The target is a bacterial KfrA N-terminal DNA-binding domain-containing protein.

Target sequence: MTSQRPTTLERAYQLAREGRCRTVSDIKQALSSEGYDRLQDALYGPKLSADLRKLCREHYVAASGEPAAE

Starting antibody Fv, with heavy (HC) and light (LC) chains each numbered sequentially: VH: EVQLQESGPSLVKPSQTLSLTCSVTGDSVTGHVWSWIRKFPGNKLEYMGYISVIGSIDYHPSLKSRISITRDTSKNQYYLQLNSVTTEDTATYYCARDLYGYWGQGTSVTVSS VL: DIVLTQSPATLSVTPGDSVSLSCRASQSVSNNLHWYQQKSHESPRLLIKYATTLMSGIPSRFSGSGSGTDFTLSINSVETEDFGMYFCQQESVDSDTFGGGTKLEIK

Here is the predicted structure of the unmutated complex.
Amino acid sequence: MTSQRPTTLERAYQLAREGRCRTVSDIKQALSSEGYDRLQDALYGPKLSADLRKLCREHYVAASGEPAAE
Amino acid sequence: EVQLQESGPSLVKPSQTLSLTCSVTGDSVTGHVWSWIRKFPGNKLEYMGYISVIGSIDYHPSLKSRISITRDTSKNQYYLQLNSVTTEDTATYYCARDLYGYWGQGTSVTVSS
Amino acid sequence: DIVLTQSPATLSVTPGDSVSLSCRASQSVSNNLHWYQQKSHESPRLLIKYATTLMSGIPSRFSGSGSGTDFTLSINSVETEDFGMYFCQQESVDSDTFGGGTKLEIK
């Protein structure tokens, strides 16, 4: 068992790579549901948003019939 | 706990290449956005470029033809290379983590014959 | 490029005075505007992020206001440790830019 939870930023990148989030908005929603707060401070910079959007486009696996964001 | 330290030559001749290293401790060079910034005589700050978490690169347009930013994850370092320097590149060079809440101490570089 | 114009270039004050430093952007930067202090022989120190958010450990006499193109850093009752250079910085995907700075000095 791990004794340490990933930071908000670390978790955002994990979520983007896991392929379940299509957009940065999806990442924010998942983070909120996992109990992370103060998402604005961690995620709203344009450099980070560009990274996360690129990762979402590369990794998103659509449920049945949705196109991937590539 | 997070510390950044610049290293490299303090004197470079015109037309040569300036190469600087930022050594990062207390954090991962792949965990954040890392930037180079320089301060000219007269207290003018200039953003030079960054390398992102996923390795995306951006450079200031005025430097784009002669700048390179790279990293080495095994050494936890990132680098600045500035080609064809002139005396106008004389400055204090800083490495920094974005947002710029963590800065190195700065390294003074003079470009002179 | 987004140009940030800081005024005045130099501000001479007595400790205890309250001051306002101006930063004006050539086009809207929304709230992506940050303020730094740099004292002699030190690296810059982030004071305020996103126009108004005071960083942890920064005294409450510092505050930021504004959005869009006009931004202000205020220091209520300047202390001797506050003298130095102040820079604004905007964050964009294309390129960050810094203002030319305001020197806060003892009168």

All structures and binding outcomes here are computed predictions, not measurements.

The first mutant swaps S to T at LC position 92, where the serine grazes target P46 and K47 (residues without HC or LC belong to the target). Once this swap is made, the binder is predicted to grip more tightly, and the mutant becomes the incumbent. The threonine also only grazes them, but hydrogen bonds appear from the HC V33 backbone to Y44 and from HC Y100 to K47, suggesting an indirect benefit.

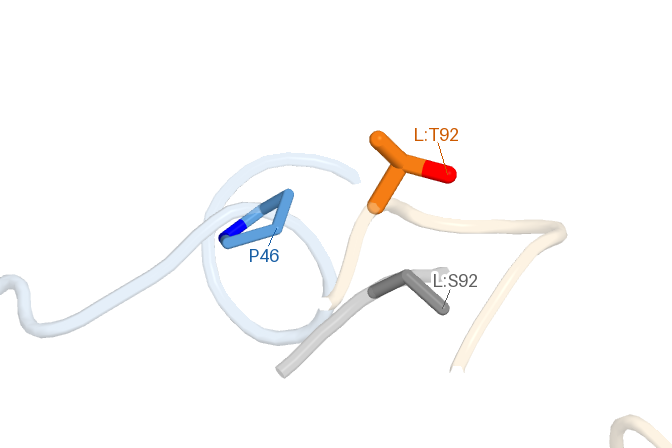
S to T at LC position 92 near P46, with the old side chain gray, the new one orange and target residues blue. These views use one predicted model apiece and draw its polar contacts as dashes; the text counts only contacts that most of the models share.

Next comes Y to D at HC position 50, whose ring in CDR-H2 rests against K47. With this swap, predicted binding weakens sharply. No reliable complex emerges. Although aspartate could pair with lysine, it probably cannot replace the ring's packing.

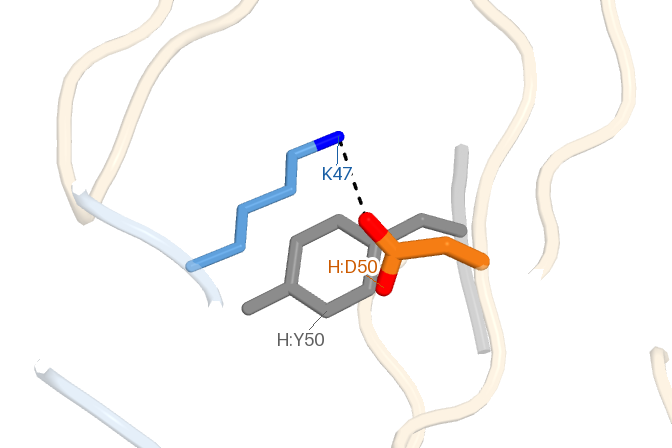
Y to D at HC position 50, with target K47.

Two CDR-L3 swaps follow: T to V at LC position 92, which brushes P46 and K47, and V to D at LC position 93, which packs against P46 and A50. This mutant loses predicted affinity. Neither new residue keeps a steady contact. HC H32 gains packing on L9, but hydrogen bonds to Y44 and K47 disappear. Aspartate may be a poor match for the nonpolar patch.

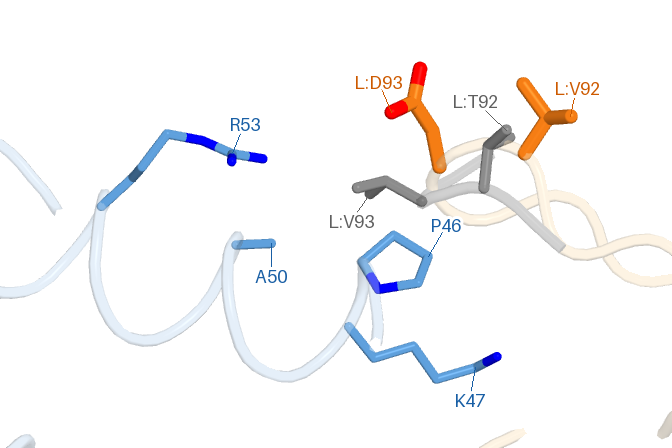
T to V at LC position 92 and V to D at LC position 93, with target P46, K47, A50 and R53.

The next mutant combines I to R at HC position 54 with Y to W at HC position 100. The isoleucine packs against Y13, D51 and L55 and bonds to D51 through its backbone, while the tyrosine hydrogen-bonds to K47. For predicted binding, the pair is strongly detrimental. The complex cannot be placed with confidence. Arginine may suit the partly hydrophobic site badly, though the bulkier tryptophan could also be responsible.

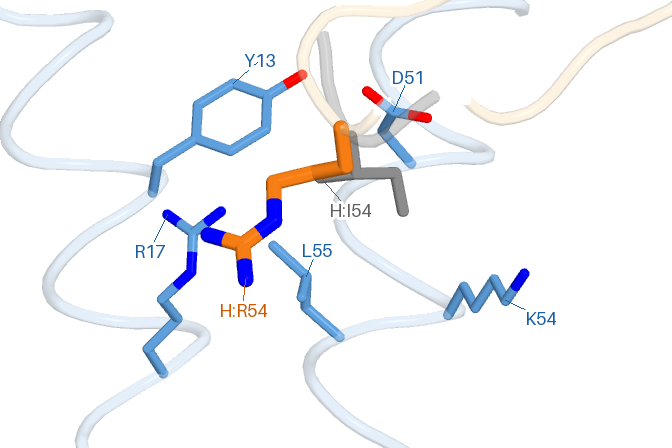
I to R at HC position 54, overlaid on the earlier pose, with target Y13, D51 and L55.

Another mutant makes I to V at HC position 54, D to N at HC position 98 and L to Q at HC position 99. Besides the isoleucine's contacts, these involve a salt bridge to K47 and packing on Y44, respectively. Once they are made, the modelled grip is far looser than the incumbent's. Valine keeps D51 and L55 but loses Y13, the neutral asparagine only skims K47, and glutamine only skims D41 and Y44. The LC T92 backbone gains a hydrogen bond to K47, while others to Y44 and K47 vanish. Lost charge and lost packing may both contribute.

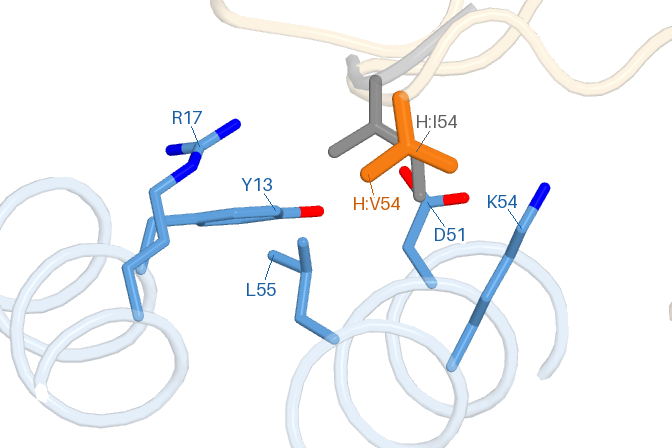
I to V at HC position 54, with target Y13, D51 and L55.

S to L at HC position 56, which lightly touches D51 and K54, is paired with D to T at LC position 96, which forms a salt bridge with K47. With these swaps, computed binding weakens. Leucine merely brushes A50 and D51, and threonine offers K47 only a hydrogen bond. HC Y100 loses its bond to K47, and LC V93 its packing on A50. The missing charge pair is a plausible cause.

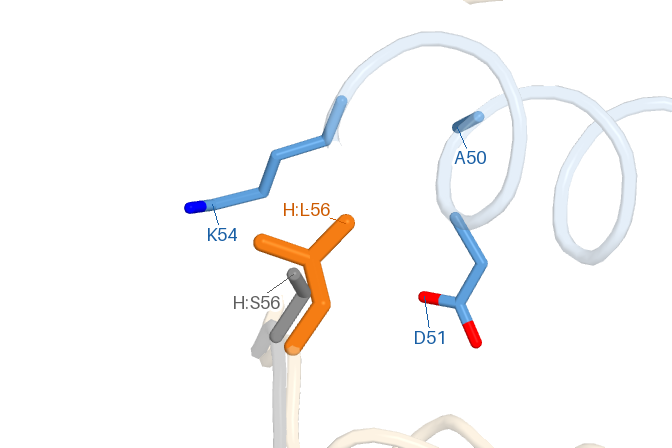
S to L at HC position 56, with target A50, D51 and K54.

The ring against K47 changes again in Y to R at HC position 50. This mutant loses much of its predicted affinity. It has no dependable pose, perhaps because it removes the ring and puts a positive charge beside the lysine.

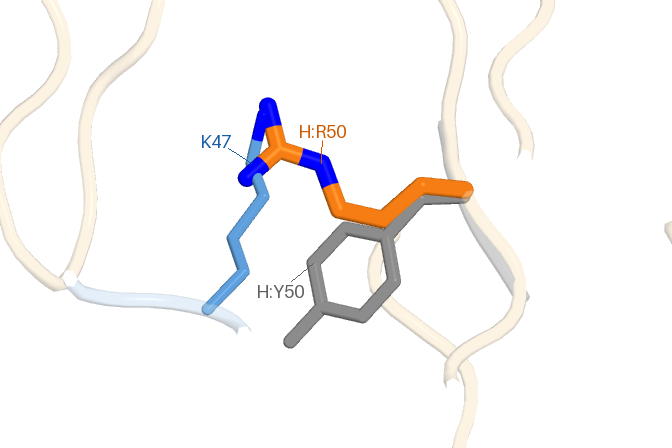
Y to R at HC position 50, overlaid on the earlier pose, with target K47.

The following mutant carries V to T at HC position 33, S to A at HC position 35 and E to T at LC position 91. The valine packs on K47 and bonds to Y44 through its backbone, the serine grazes K47, and the glutamate packs on P46 and forms a salt bridge with K47. For modelled binding, the set is highly detrimental. No clear pose results. All the swaps alter the lysine's surroundings, so their effects cannot be separated.

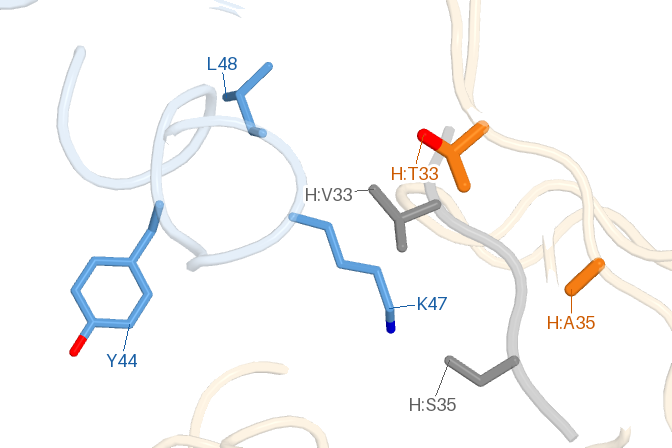
V to T at HC position 33 and S to A at HC position 35, with target Y44, K47 and L48.

D to W at HC position 98 replaces a CDR-H3 salt bridge partner of K47. Once it is made, the binder is expected to hold the target far more loosely. The pose becomes uncertain, probably because tryptophan both removes the charge and crowds the site.

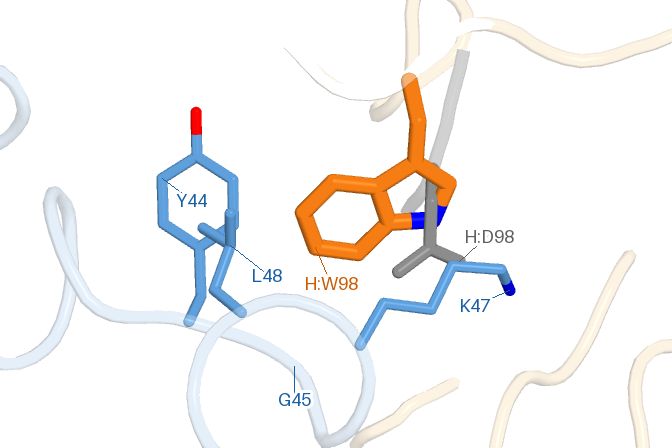
D to W at HC position 98, with target Y44, G45, K47 and L48.

S to V at HC position 56, at the edge of D51 and K54, accompanies L to D at HC position 99, which packs on Y44. With these swaps, predicted binding improves, and both pass into the new incumbent. Each new residue keeps its predecessor's contacts. HC H32 now packs on L9 and HC D98 on K47, while HC Y100 loses its hydrogen bond. The loops may settle more closely, but neither swap can be credited alone.

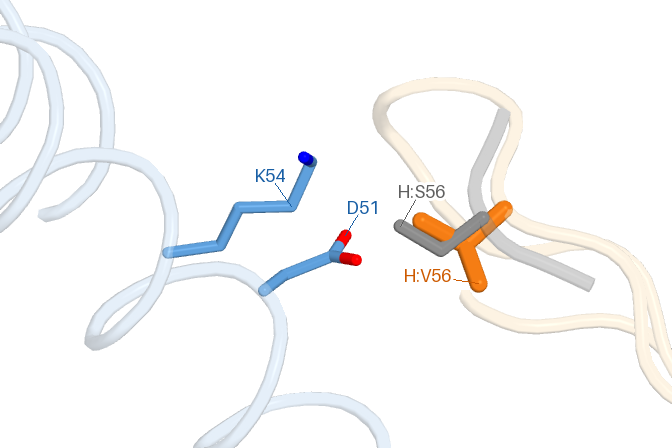
S to V at HC position 56, with target D51 and K54.

Next are V to Q at HC position 53, V to T at HC position 56 and V to I at LC position 93. The first valine packs on Y13 and bonds to D51 through its backbone, the second skims D51 and K54, and the third packs on P46 and A50. The mutant suffers a large loss of computed affinity. Glutamine retains the old contacts, threonine hydrogen-bonds to D51, and isoleucine only brushes P46, A50 and R53. That looser packing hardly explains so large a drop.

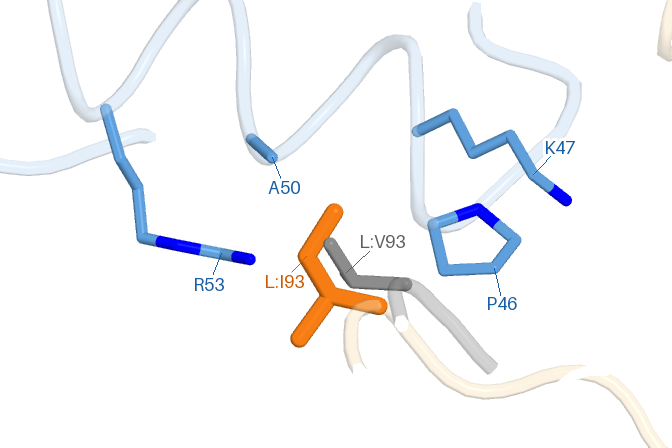
V to I at LC position 93, with target P46, A50 and R53.

Y to R at HC position 50 returns alongside Y to H at HC position 100, where the tyrosines pack on and graze K47, respectively. For predicted binding, the combination is very detrimental. No trustworthy pose is found. Arginine alone did the same earlier, so little can be inferred about histidine.

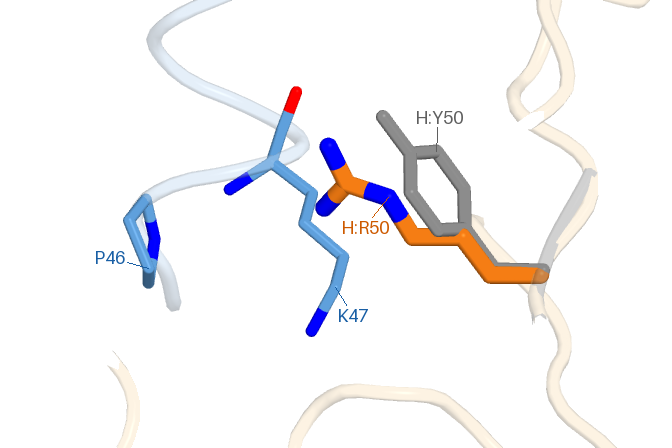
Y to R at HC position 50, overlaid on the earlier pose, with target P46 and K47.

V to W at HC position 53 and I to M at HC position 54 change neighbors that both pack on Y13 and bond to D51 through their backbones. The isoleucine also lies against D51, K54 and L55. Once both swaps are made, the predicted grip is much looser. The binder finds no convincing placement, suggesting that this surface prefers compact, branched side chains.

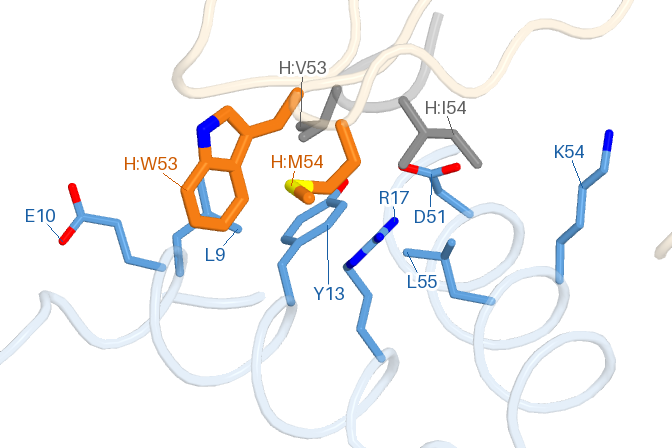
V to W at HC position 53 and I to M at HC position 54, with target Y13, D51, K54 and L55.

R to H at HC position 97 alters a residue in only faint contact with Y44. With this swap, modelled binding weakens greatly. Histidine makes no lasting contact, and Y44 loses its hydrogen bonds to HC H32 and HC V33 and its packing with HC D99. The arginine may support the loops around Y44.

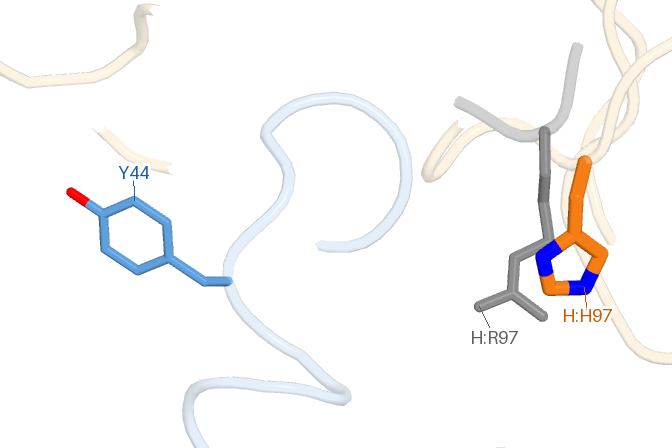
R to H at HC position 97, with target Y44.

Y to E at HC position 50, D to I at HC position 99 and D to K at LC position 96 replace, in order, packing on K47, packing on Y44 and a salt bridge to K47. The mutant loses a great deal of predicted affinity. Its pose is unresolved. Ring loss and charge reversal beside K47 are both plausible causes.

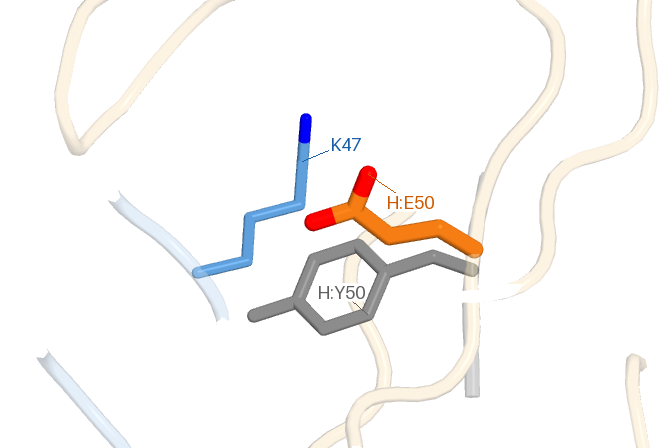
Y to E at HC position 50, overlaid on the earlier pose, with target K47.

Y to Q at HC position 100 removes a ring that just reaches K47. For computed binding, the swap is detrimental. Glutamine has no steady target contact, so the ring may contribute through its light touch or by bracing CDR-H3.

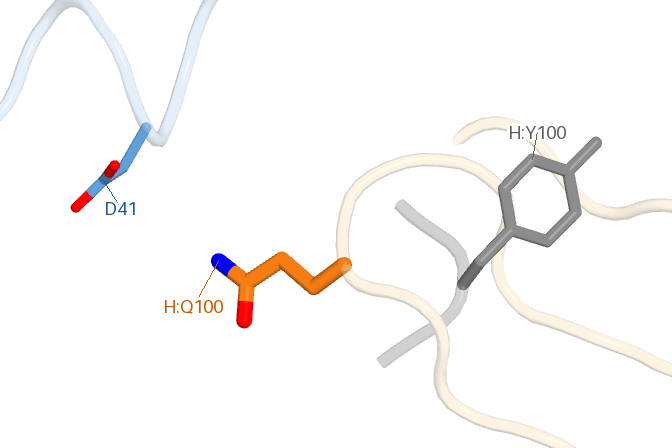
Y to Q at HC position 100, with the old binder overlaid on the new pose and target D41.

Y to Q at HC position 50, against K47, comes with D to E at HC position 99, against Y44. Once these are made, the binder is predicted to grip far less tightly. No credible pose remains, as with the earlier nonaromatic residues at HC position 50, although glutamate may contribute.

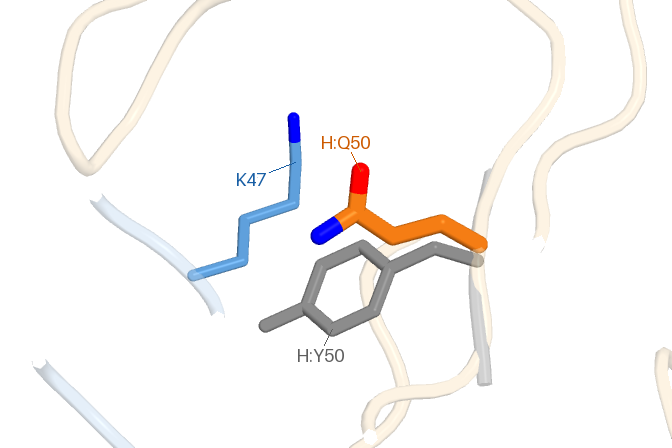
Y to Q at HC position 50, overlaid on the earlier pose, with target K47.

Another mutant makes Y to F at HC position 50, Y to F at HC position 100 and N to S at LC position 32. The tyrosines pack on and graze K47, respectively, and the asparagine has no steady contact. With these swaps, predicted binding improves, and all are kept. Both phenylalanines preserve the old contacts and serine makes no steady one. The hydroxyls seem dispensable, but the contacts do not explain the gain.

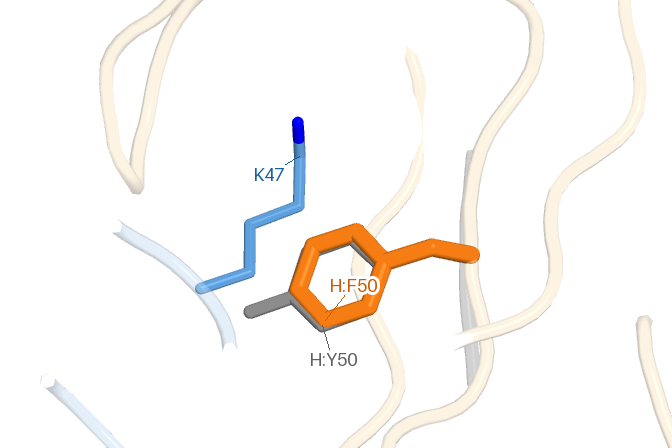
Y to F at HC position 50, with target K47.

This incumbent is the best design overall, with a confidently modelled interface and far better predicted binding than the start. It carries HC F50, V56, D99 and F100, and LC S32 and T92.

Final sequence: VH: EVQLQESGPSLVKPSQTLSLTCSVTGDSVTGHVWSWIRKFPGNKLEYMGFISVIGVIDYHPSLKSRISITRDTSKNQYYLQLNSVTTEDTATYYCARDDFGYWGQGTSVTVSS VL: DIVLTQSPATLSVTPGDSVSLSCRASQSVSNSLHWYQQKSHESPRLLIKYATTLMSGIPSRFSGSGSGTDFTLSINSVETEDFGMYFCQQETVDSDTFGGGTKLEIK

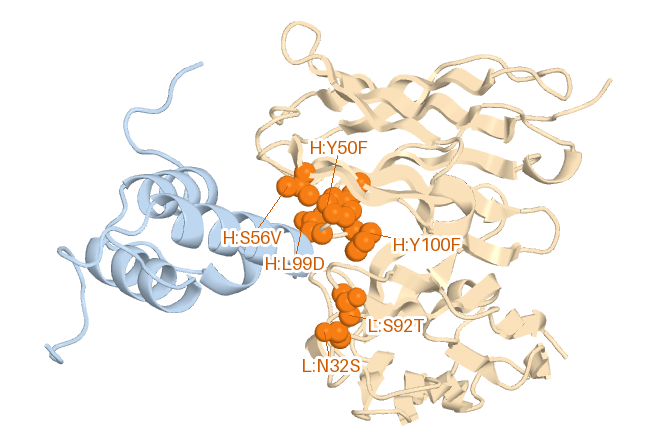
The final complex, with the target pale blue, the binder pale orange and side chains that differ from the start as orange spheres.

The predictions favor a binder built around target K47, with acidic partners at HC position 98 and LC positions 91 and 96, and an aromatic ring at HC position 50 packed against it. On the target's helices, they favor compact hydrophobic residues: HC V53 and I54 against Y13, with the isoleucine reaching L55, and LC V93 against P46 and A50. D51 takes hydrogen bonds from HC S52 and the CDR-H2 backbone. The loop residue Y44 is held by HC H32, V33 and D99 and by LC K49 and Y50, apparently with support from HC R97. A ring is also preferred at HC position 100.

The predictions disfavor nonaromatic residues at HC position 50, removing negative charge or adding positive charge beside K47, and replacing HC R97 with histidine. They also weigh against bulky or charged residues on the hydrophobic patches, although that evidence comes from combined swaps.